# Substitutions in a minibinder against a Bacteroidota response regulatory domain

The target, a response regulatory domain-containing protein from Bacteroidota, had this sequence: MSNKDILVIDDSNTNLVLLESLFKSNGYRVSSSTNGREGLESVSKNIPDLIYLDLKMPEVDGFDFIKELRKNKDYKDIPVVILSAISDRETIIRSIELGVVEYLTKPLDIEKIIQLTKNILSR

The starting design was an 86-residue helical minibinder: SKEEEKAFEKVLEVLVRALIKKLDPEEAQQLLQVAKYFFRQAKEKGISPDALIKFLEALVERYDDDILREAVKTVKKIFKRIERSQ

This is the structural model for those sequences.
């Protein structure tokens, strides 16, 4: 567990610090970004082992981030988990089509997120 | 203990009231869920709540609110009590 990097992308600094605190307390290294452009820049500097992405971000469509990520062969296999208040069928289907590992709706089940992270990063 | 759980739940209610005009509902809900997680980890596994405490102290500094300040002091006392009982 000691060498896994998680990138969290959310437009709320409050949410970023809370998730950062959660993942760090569980032994992960964490980077955070407030938008998709900043997120892509972060990936280019250090390829994370897992990305948590909030779709609801101003100015930047979270799906555009995923599309850009998948274009690069070095990043195309990075697992992405979506955290979103949006729960409609069409948004979930679009996420599956872009190859996200999991779609989690807010409010978050913290124990579930920790377990999911362990499962993804262990194999 | 049950007394510690009740005290923690009460202080969370005070935190929500102090923050209801400062954080949007999603942010407040996230804080509650993370705070409950840290409480369980401290109580059950003795894991330090330092990350949560630093975040709460930053909120106190940012908003300069007496109710928030007192609520965060109470949270810190609860965690200190849990630590001593370990």
């Amino acid at each position: 567990m000691s060498n896994k990097d998680i990138l969290v992308i959310d437009d709320s600094n409050t949410n970023l610090v809370l998730l950062e605190s959660l993942f760090k307390s569980n032994g992960y290294r964490v980077s955070s970004s407030t938008n998709g452009r900043e997120g892509l820049e972060s990936v280019s500097k250090n390829i994370p082992d897992l990305i948590y992405l909030d779709l609801k971000m101003p100015e930047v469509d979270g799906f555009d981030f995923i599309k850009e990520l998948r274009k690069n062969k070095d990043y195309k296999d990075i697992p992405v988990v979506i955290l979103s208040a949006i729960s409609d069928r069409e948004t979930i289907i679009r996420s599956i089509e872009l190859g996200v590992v999991e779609y989690l709706t807010k409010p978050l089940d913290i124990e579930k997120i920790i377990q999911l992270t362990k499962n993804i990063l262990s194999r | 203990s049950k007394e510690e759980e009740k005290a923690f739940e009460k202080v969370l209610e005070v935190l929500v009231r102090a923050l209801i005009k400062k954080l949007d509902p999603e942010e407040a809900q996230q804080l509650l869920q993370v705070a409950k997680y840290f409480f369980r980890q401290a109580k059950e596994k003795g894991i330090s709540p330092d990350a949560l405490i630093k975040f709460l102290e930053a909120l106190v500094e940012r908003y300069d609110d007496d109710i928030l300040r007192e609520a965060v002091k109470t949270v810190k006392k609860i965690f200190k009590r849990i630590e001593r009982s370990q």

The site centred on the target helix carrying Thr14, Val17, Leu18, Ser21 and Leu22, and extended to the neighbouring Leu108, Ile110, Glu111 and Ile114. The binder met it with helices 2 and 3. All structures and effects on binding described here were computed by structure prediction, and none was measured. Each trial was made from, and compared with, the working design, meaning the best one up to that point.

## Helix 2 and the patch around target Ile110

Trial 1 was Q30H/Y37K. Binder Gln30 had packed on target Leu18 and Leu108, while Tyr37 lay against target Leu22, Ile110, Glu111 and Ile114 and hydrogen-bonded to Asn26. The variant ranked lower and could not be placed reliably on the target. Lysine is probably a poor replacement for a ring on such a hydrophobic patch, although His30 may have contributed.

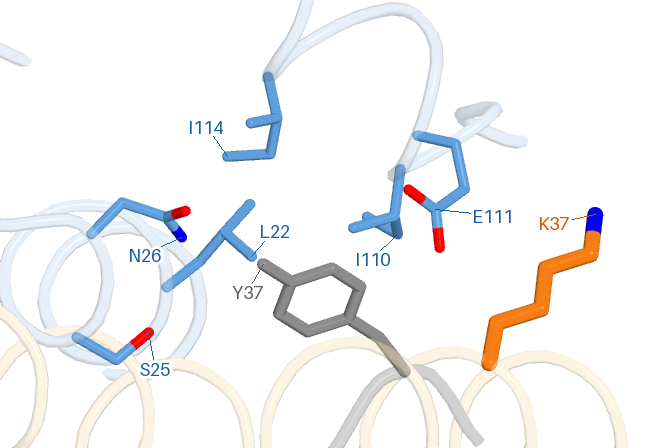
Y37K overlaid on the earlier pose near target Leu22, Ile110 and Ile114, with the old side chain gray, the new one orange and target residues blue. The close-ups each come from a single predicted structure, whose polar contacts are dashed; the discussion ignores those that don't recur across predictions.

Trial 2, E27L/Y37H/R40T, changed the same tyrosine, along with Glu27, which hydrogen-bonded to target Ser12 and touched Thr14, and Arg40, which formed a salt bridge with target Glu111. Predicted binding was reduced, again without a dependable pose. The smaller ring and the two lost charges were all plausible causes.

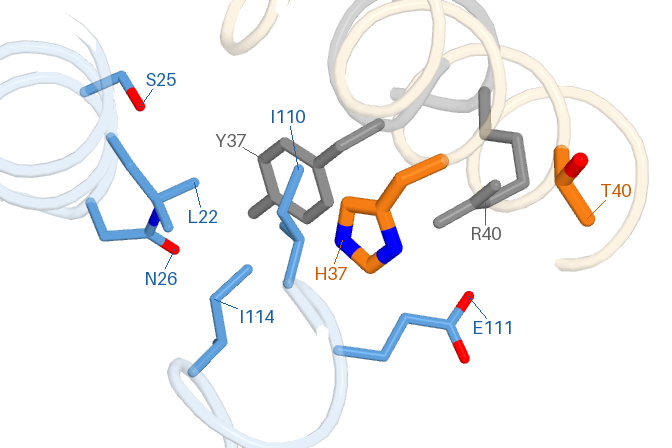
Y37H and R40T near target Leu22, Ile110 and Glu111.

## Helix 3 and the face around target Val17

In trial 3, A58L replaced an alanine that had no steady contact with the target. Predicted binding improved, and this became the working design. Leu58 packed on target Val17 and Glu20, apparently filling space that a methyl group could not reach. Binder Leu31 also gained contact with Val17, and Arg62 with target Asn13, while Tyr37 lost its hydrogen bond to Asn26.

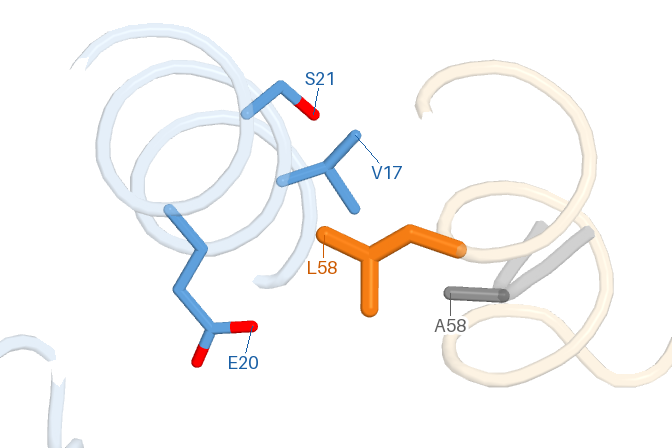
A58L beside target Val17, Glu20 and Ser21, with the old binder overlaid on the new pose.

Trial 4 combined V34M/R62H. Binder Val34 sat on target Leu18 and Ile110. Arg62 packed on target Asn13, Leu16 and Val17, made a backbone hydrogen bond with Asn13, and reached Ser32 with a hydrogen bond and Glu20 with a salt bridge. The pair ranked far worse, and its binding mode was uncertain. Histidine lacks arginine's reach and dependable charge, and methionine may have crowded the valine's site.

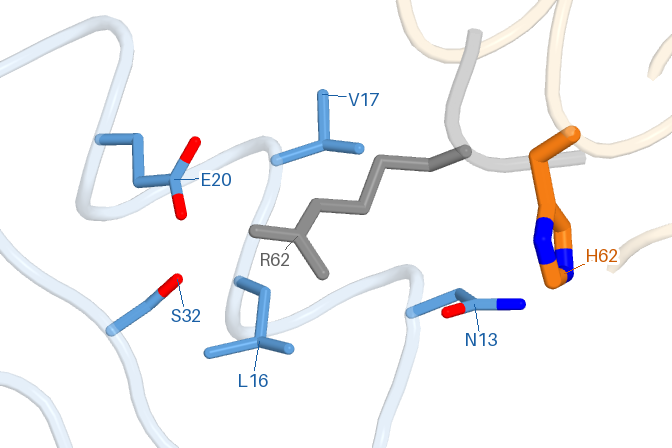
R62H overlaid on the earlier pose near target Asn13, Leu16, Val17 and Glu20.

Trial 5, A51R/L58I/R62W, altered that arginine, the leucine on target Val17 and Glu20, and Ala51, which only grazed target Ser25. It was predicted to impair binding severely, and no convincing complex emerged. Tryptophan could not have kept the salt bridge, but the branching of Ile58 or the bulk of Arg51 might also have mattered.

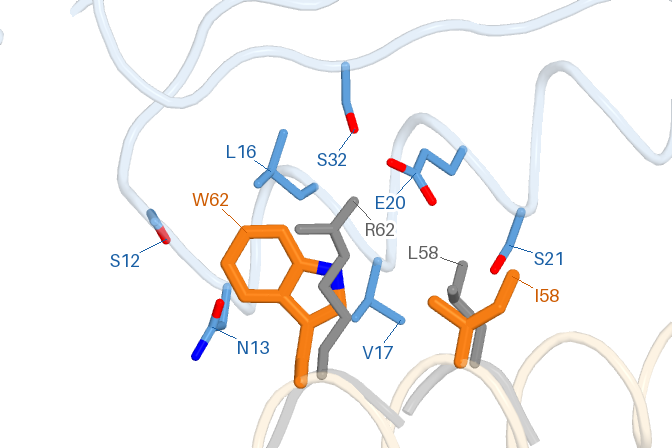
R62W and L58I overlaid on the earlier pose near target Asn13, Val17 and Glu20.

Trial 6 made V11G in helix 1, where the valine had no regular target contact. Predicted binding was essentially unchanged, and the valine was kept. Glycine made no contact either, and binder Leu59 slipped off target Val17 at no evident cost.

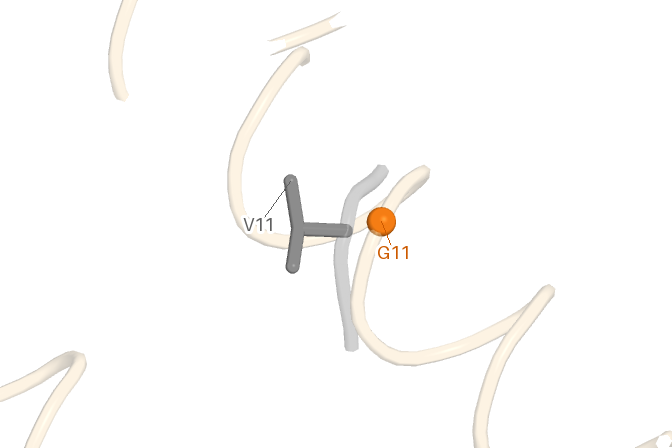
V11G, with no target residue close enough to be drawn.

## The edge at target Thr14

Trial 7 was E27D, at a glutamate that by then both packed on and hydrogen-bonded to target Thr14. The variant ranked higher and was carried forward. Asp27 made the same contacts, so these did not explain the gain, though a shorter side chain may have held the hydrogen bond with less loss of freedom.

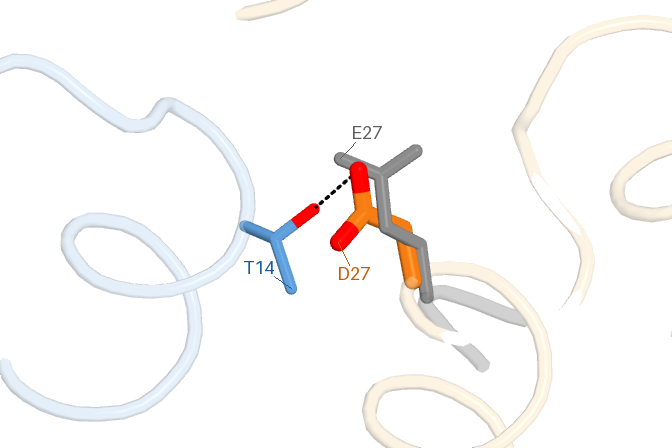
E27D beside target Thr14.

Trial 8, D27E/F55R/L59K, restored that glutamate and changed Phe55, which rested on target Val17 and Ser21, and Leu59, which also touched Val17. Predicted binding fell. Neither Arg55 nor Lys59 held a contact, and Glu27 hydrogen-bonded to target Ser12. The binder shifted, bringing helix 1 against the target and taking Leu31 and Leu58 off Val17. Charged residues probably broke up the hydrophobic cluster there, on top of any cost of undoing E27D.

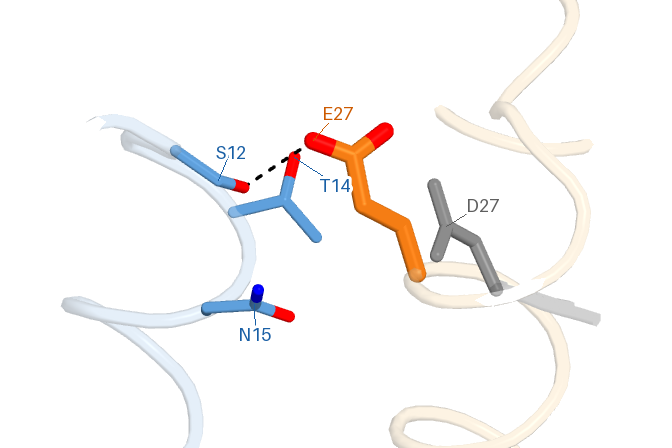
D27E beside target Ser12, Thr14 and Asn15.

In trial 9, Q30F/A51L/Y63Q, the outgoing residues were Gln30 on target Leu108, Ala51 at the fringe of target Ser25, and Tyr63, which packed on target Asn13 and hydrogen-bonded to Thr14, including its backbone. The design ranked much lower and had no trustworthy pose. Added bulk at 30 or 51, or the missing ring at 63, could have been responsible.

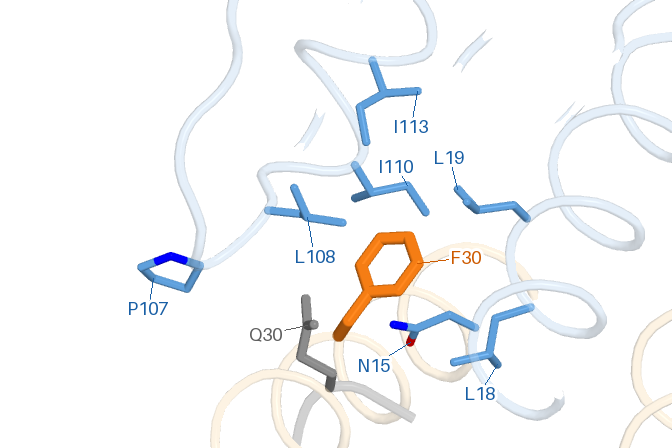
Q30F near target Leu18, Pro107, Leu108 and Ile110.

## The aromatic residues of helices 2 and 3

Trial 10 paired D24P/F38H. Binder Asp24 lay in a loop without steady target contact, and Phe38 packed on target Ser21, Leu22 and Ser25. The ranking hardly moved, so neither was adopted. Pro24 stayed clear of the target, His38 packed on and hydrogen-bonded to Ser21, and Tyr37 recovered its bond to Asn26. The polar gains may have offset the lost packing.

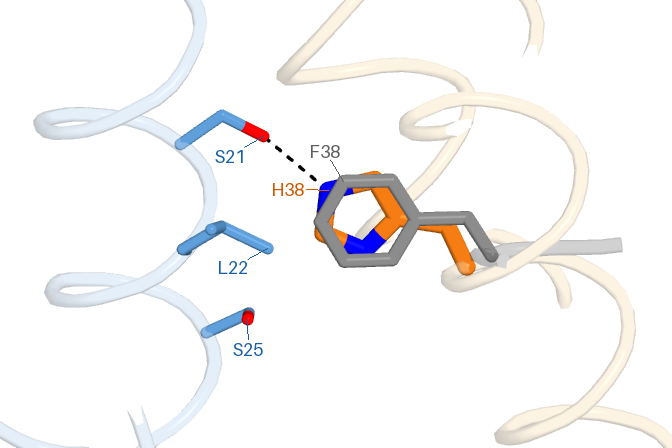
F38H beside target Ser21, Leu22 and Ser25.

Trial 11 made Y37N alone, replacing the ring that covered target Leu22, Ile110, Glu111 and Ile114. Predicted binding was sharply reduced, and the binder could not be positioned with confidence. This time the loss belonged to position 37. Like lysine and histidine before it, asparagine presumably could not provide the broad aromatic surface that suited this patch.

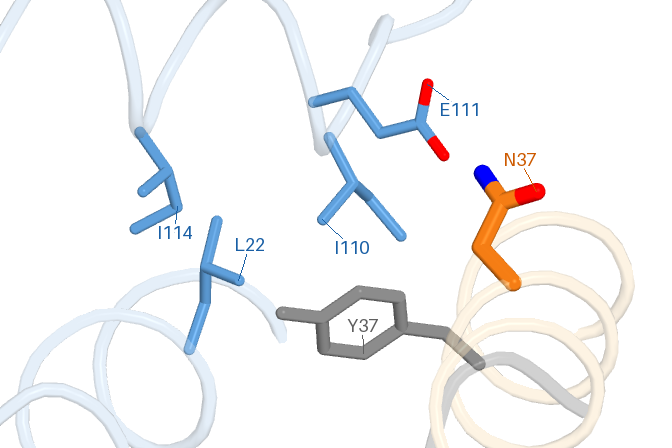
Y37N near target Leu22, Ile110, Glu111 and Ile114.

Trial 12 was L32T/K54D/Y63F. Binder Leu32 and Lys54 had no lasting target contacts, whereas Tyr63 touched target Asn13 and hydrogen-bonded to Thr14. The set ranked better, and all three substitutions entered the working design. Phe63 kept the packing on Asn13 without the hydrogen bonds, while Thr32 and Asp54 stayed off the target. The hydroxyl thus appeared dispensable, but the contacts did not reveal the source of the gain.

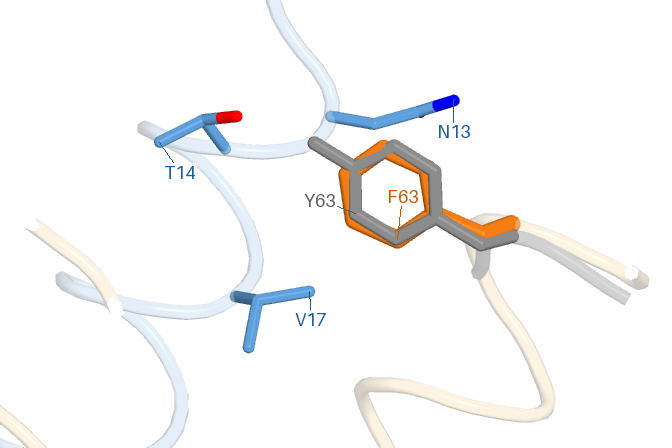
Y63F beside target Asn13, Thr14 and Val17.

Trial 13, V16A/F38H, changed binder Val16, a helix 1 residue without steady target contact, and the phenylalanine on target Ser21, Leu22 and Ser25. This combination was predicted to improve binding, and both were retained. His38 again hydrogen-bonded to Ser21. Binder Tyr37 regained target Asn26 and Glu111, and Gln30 reached target Pro107. Since F38H had brought no net gain in trial 10, the benefit may have depended on Ala16, on trial 12's substitutions, or on the absence of Pro24.

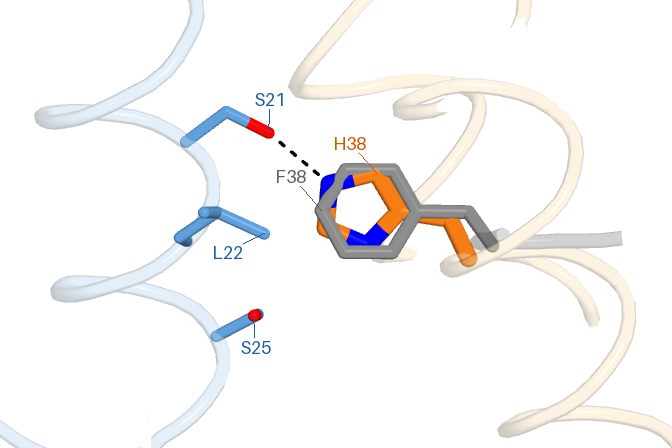
F38H near target Ser21, Leu22 and Ser25.

## The Val17 cluster and its supporting framework

Trial 14, D27E/L58V, involved the aspartate on target Thr14 and the leucine now spanning target Val17, Glu20 and Ser21. It ranked far lower. Glu27 kept the Thr14 contacts, but Val58 reached only Val17. Binder Leu31 lost target Val17, Arg62 lost Leu16, and Gln30 lost a hydrogen bond to the backbone of Leu108. Valine, like the original alanine, was probably too short, though trial 7 suggested that the glutamate shared the blame.

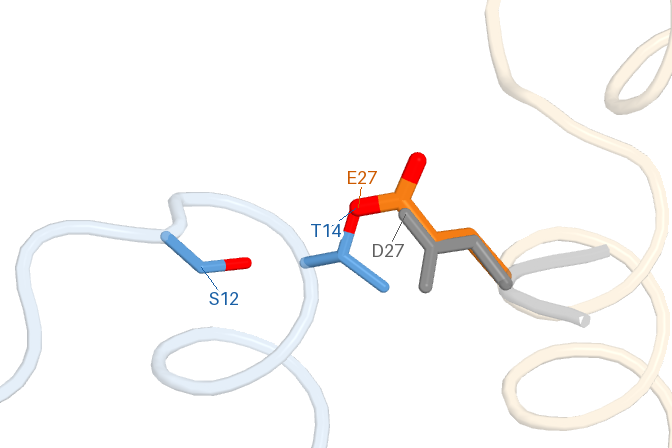
D27E beside target Ser12 and Thr14.

Trial 15 introduced D64P in the loop after helix 3, where the aspartate made no steady target contact. Predicted binding dropped steeply. Pro64 made none either, yet binder Gln30 came away from target Pro107 and Leu108. The effect was probably indirect, with proline constraining the loop and altering how the helices were presented.

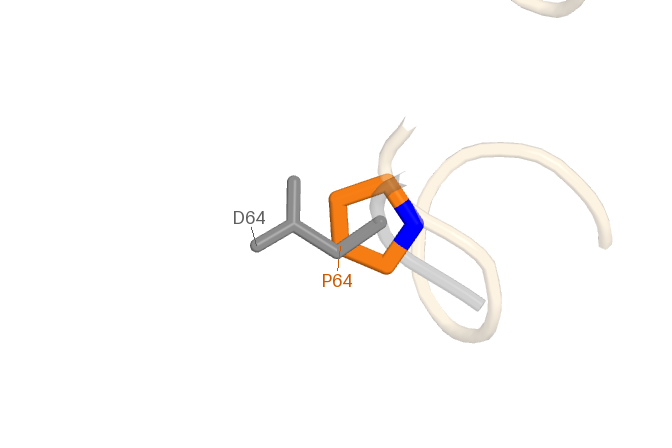
D64P, with no target residue near enough to be drawn.

Trial 16 was L31M/R62M. Binder Leu31 packed on target Thr14 and Val17, and Arg62 engaged target Asn13, Leu16, Val17 and Glu20. The variant ranked much worse. Met31 kept the leucine's contacts, whereas Met62 lay on Thr14 and Val17, with neither the salt bridge nor the Asn13 hydrogen bond. Binder Val34 gained target Leu22, but Asp27, Gln30 and Leu58 each lost packing. As in trials 4 and 5, losing the arginine was a likely cause, though it was never replaced alone.

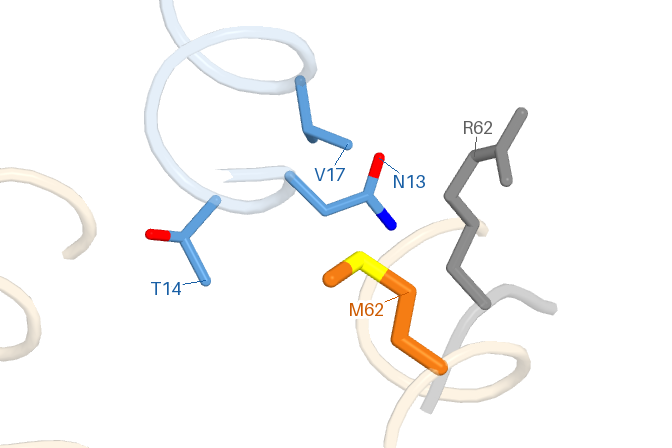
R62M near target Asn13, Thr14 and Val17, with the old binder overlaid on the new pose.

Trial 17, E26D/L31W/H38F, changed Glu26, by then without steady target contact, Leu31 on target Thr14 and Val17, and His38 on target Ser21. Predicted binding was greatly reduced, with no reliable pose. Phenylalanine at 38 had been accommodated earlier, so an oversized Trp31 seemed the likeliest, if unproven, explanation.

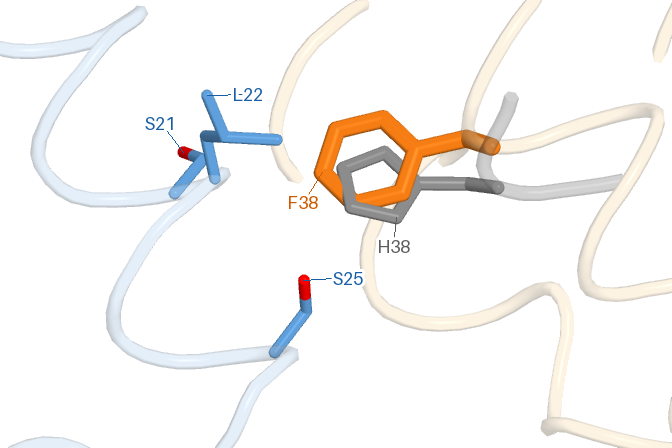
H38F near target Ser21, Leu22 and Ser25.

Trial 18 made V75A in helix 4, where the valine had no persistent target contact. The variant ranked about level with the working design and was not taken forward. Ala75 also stayed off the target, and binder Val34 lost its contact with target Ile110 without apparent penalty.

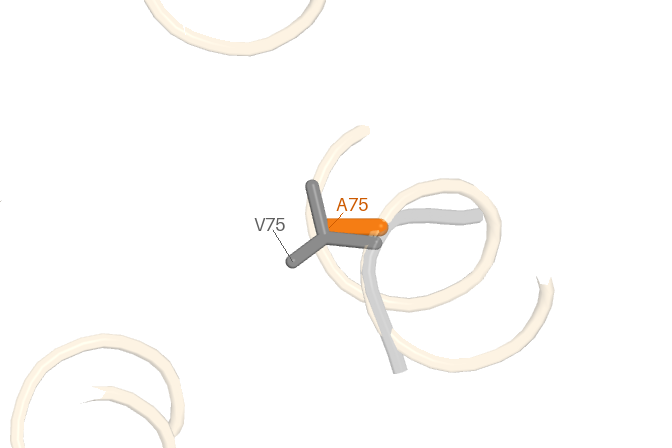
V75A, with no target residue close enough to be shown.

## The interface as a whole

The best design came from trial 13 and carried V16A/E27D/L32T/F38H/K54D/A58L/Y63F. It ranked far above the start and had a confidently predicted interface.

Its sequence was: SKEEEKAFEKVLEVLARALIKKLDPEDAQQLTQVAKYHFRQAKEKGISPDALIDFLELLVERFDDDILREAVKTVKKIFKRIERSQ

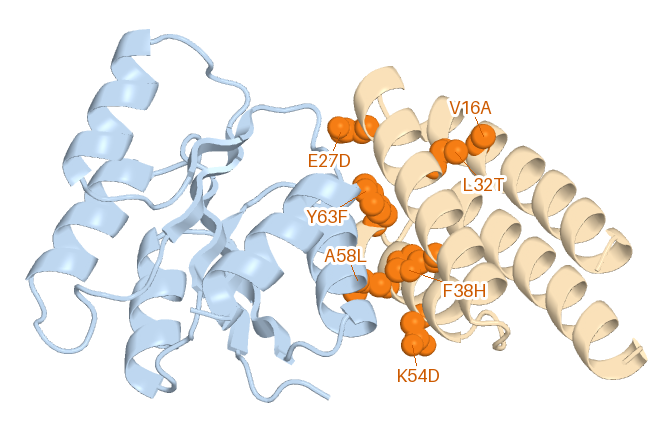
The final complex, with the target pale blue, the binder pale orange and side chains that differ from the start shown as orange spheres.

The predictions favored a binder that covered two hydrophobic areas of the target. Tyr37 lay over target Leu22, Ile110 and Ile114, with Val34 and Gln30 continuing the cover across Leu18 and Leu108. Binder Leu31, Phe55, Leu58 and Leu59 surrounded target Val17, and leucine at 58 outranked alanine in a direct comparison.

Around these areas, the favored design placed polar side chains against specific partners: a short acid at 27 for target Thr14, a long basic arginine at 62 for Glu20, and histidine at 38 for Ser21, the last with a benefit that was never isolated. At 63, a ring on target Asn13 sufficed without a hydroxyl.

The predictions argued most directly against asparagine at 37 and proline at 64. On the weaker evidence of combined substitutions, they also disfavored lysine or histidine at 37, positive charges at 55 and 59, valine or isoleucine at 58, methionine or tryptophan at 31, and replacing Arg62.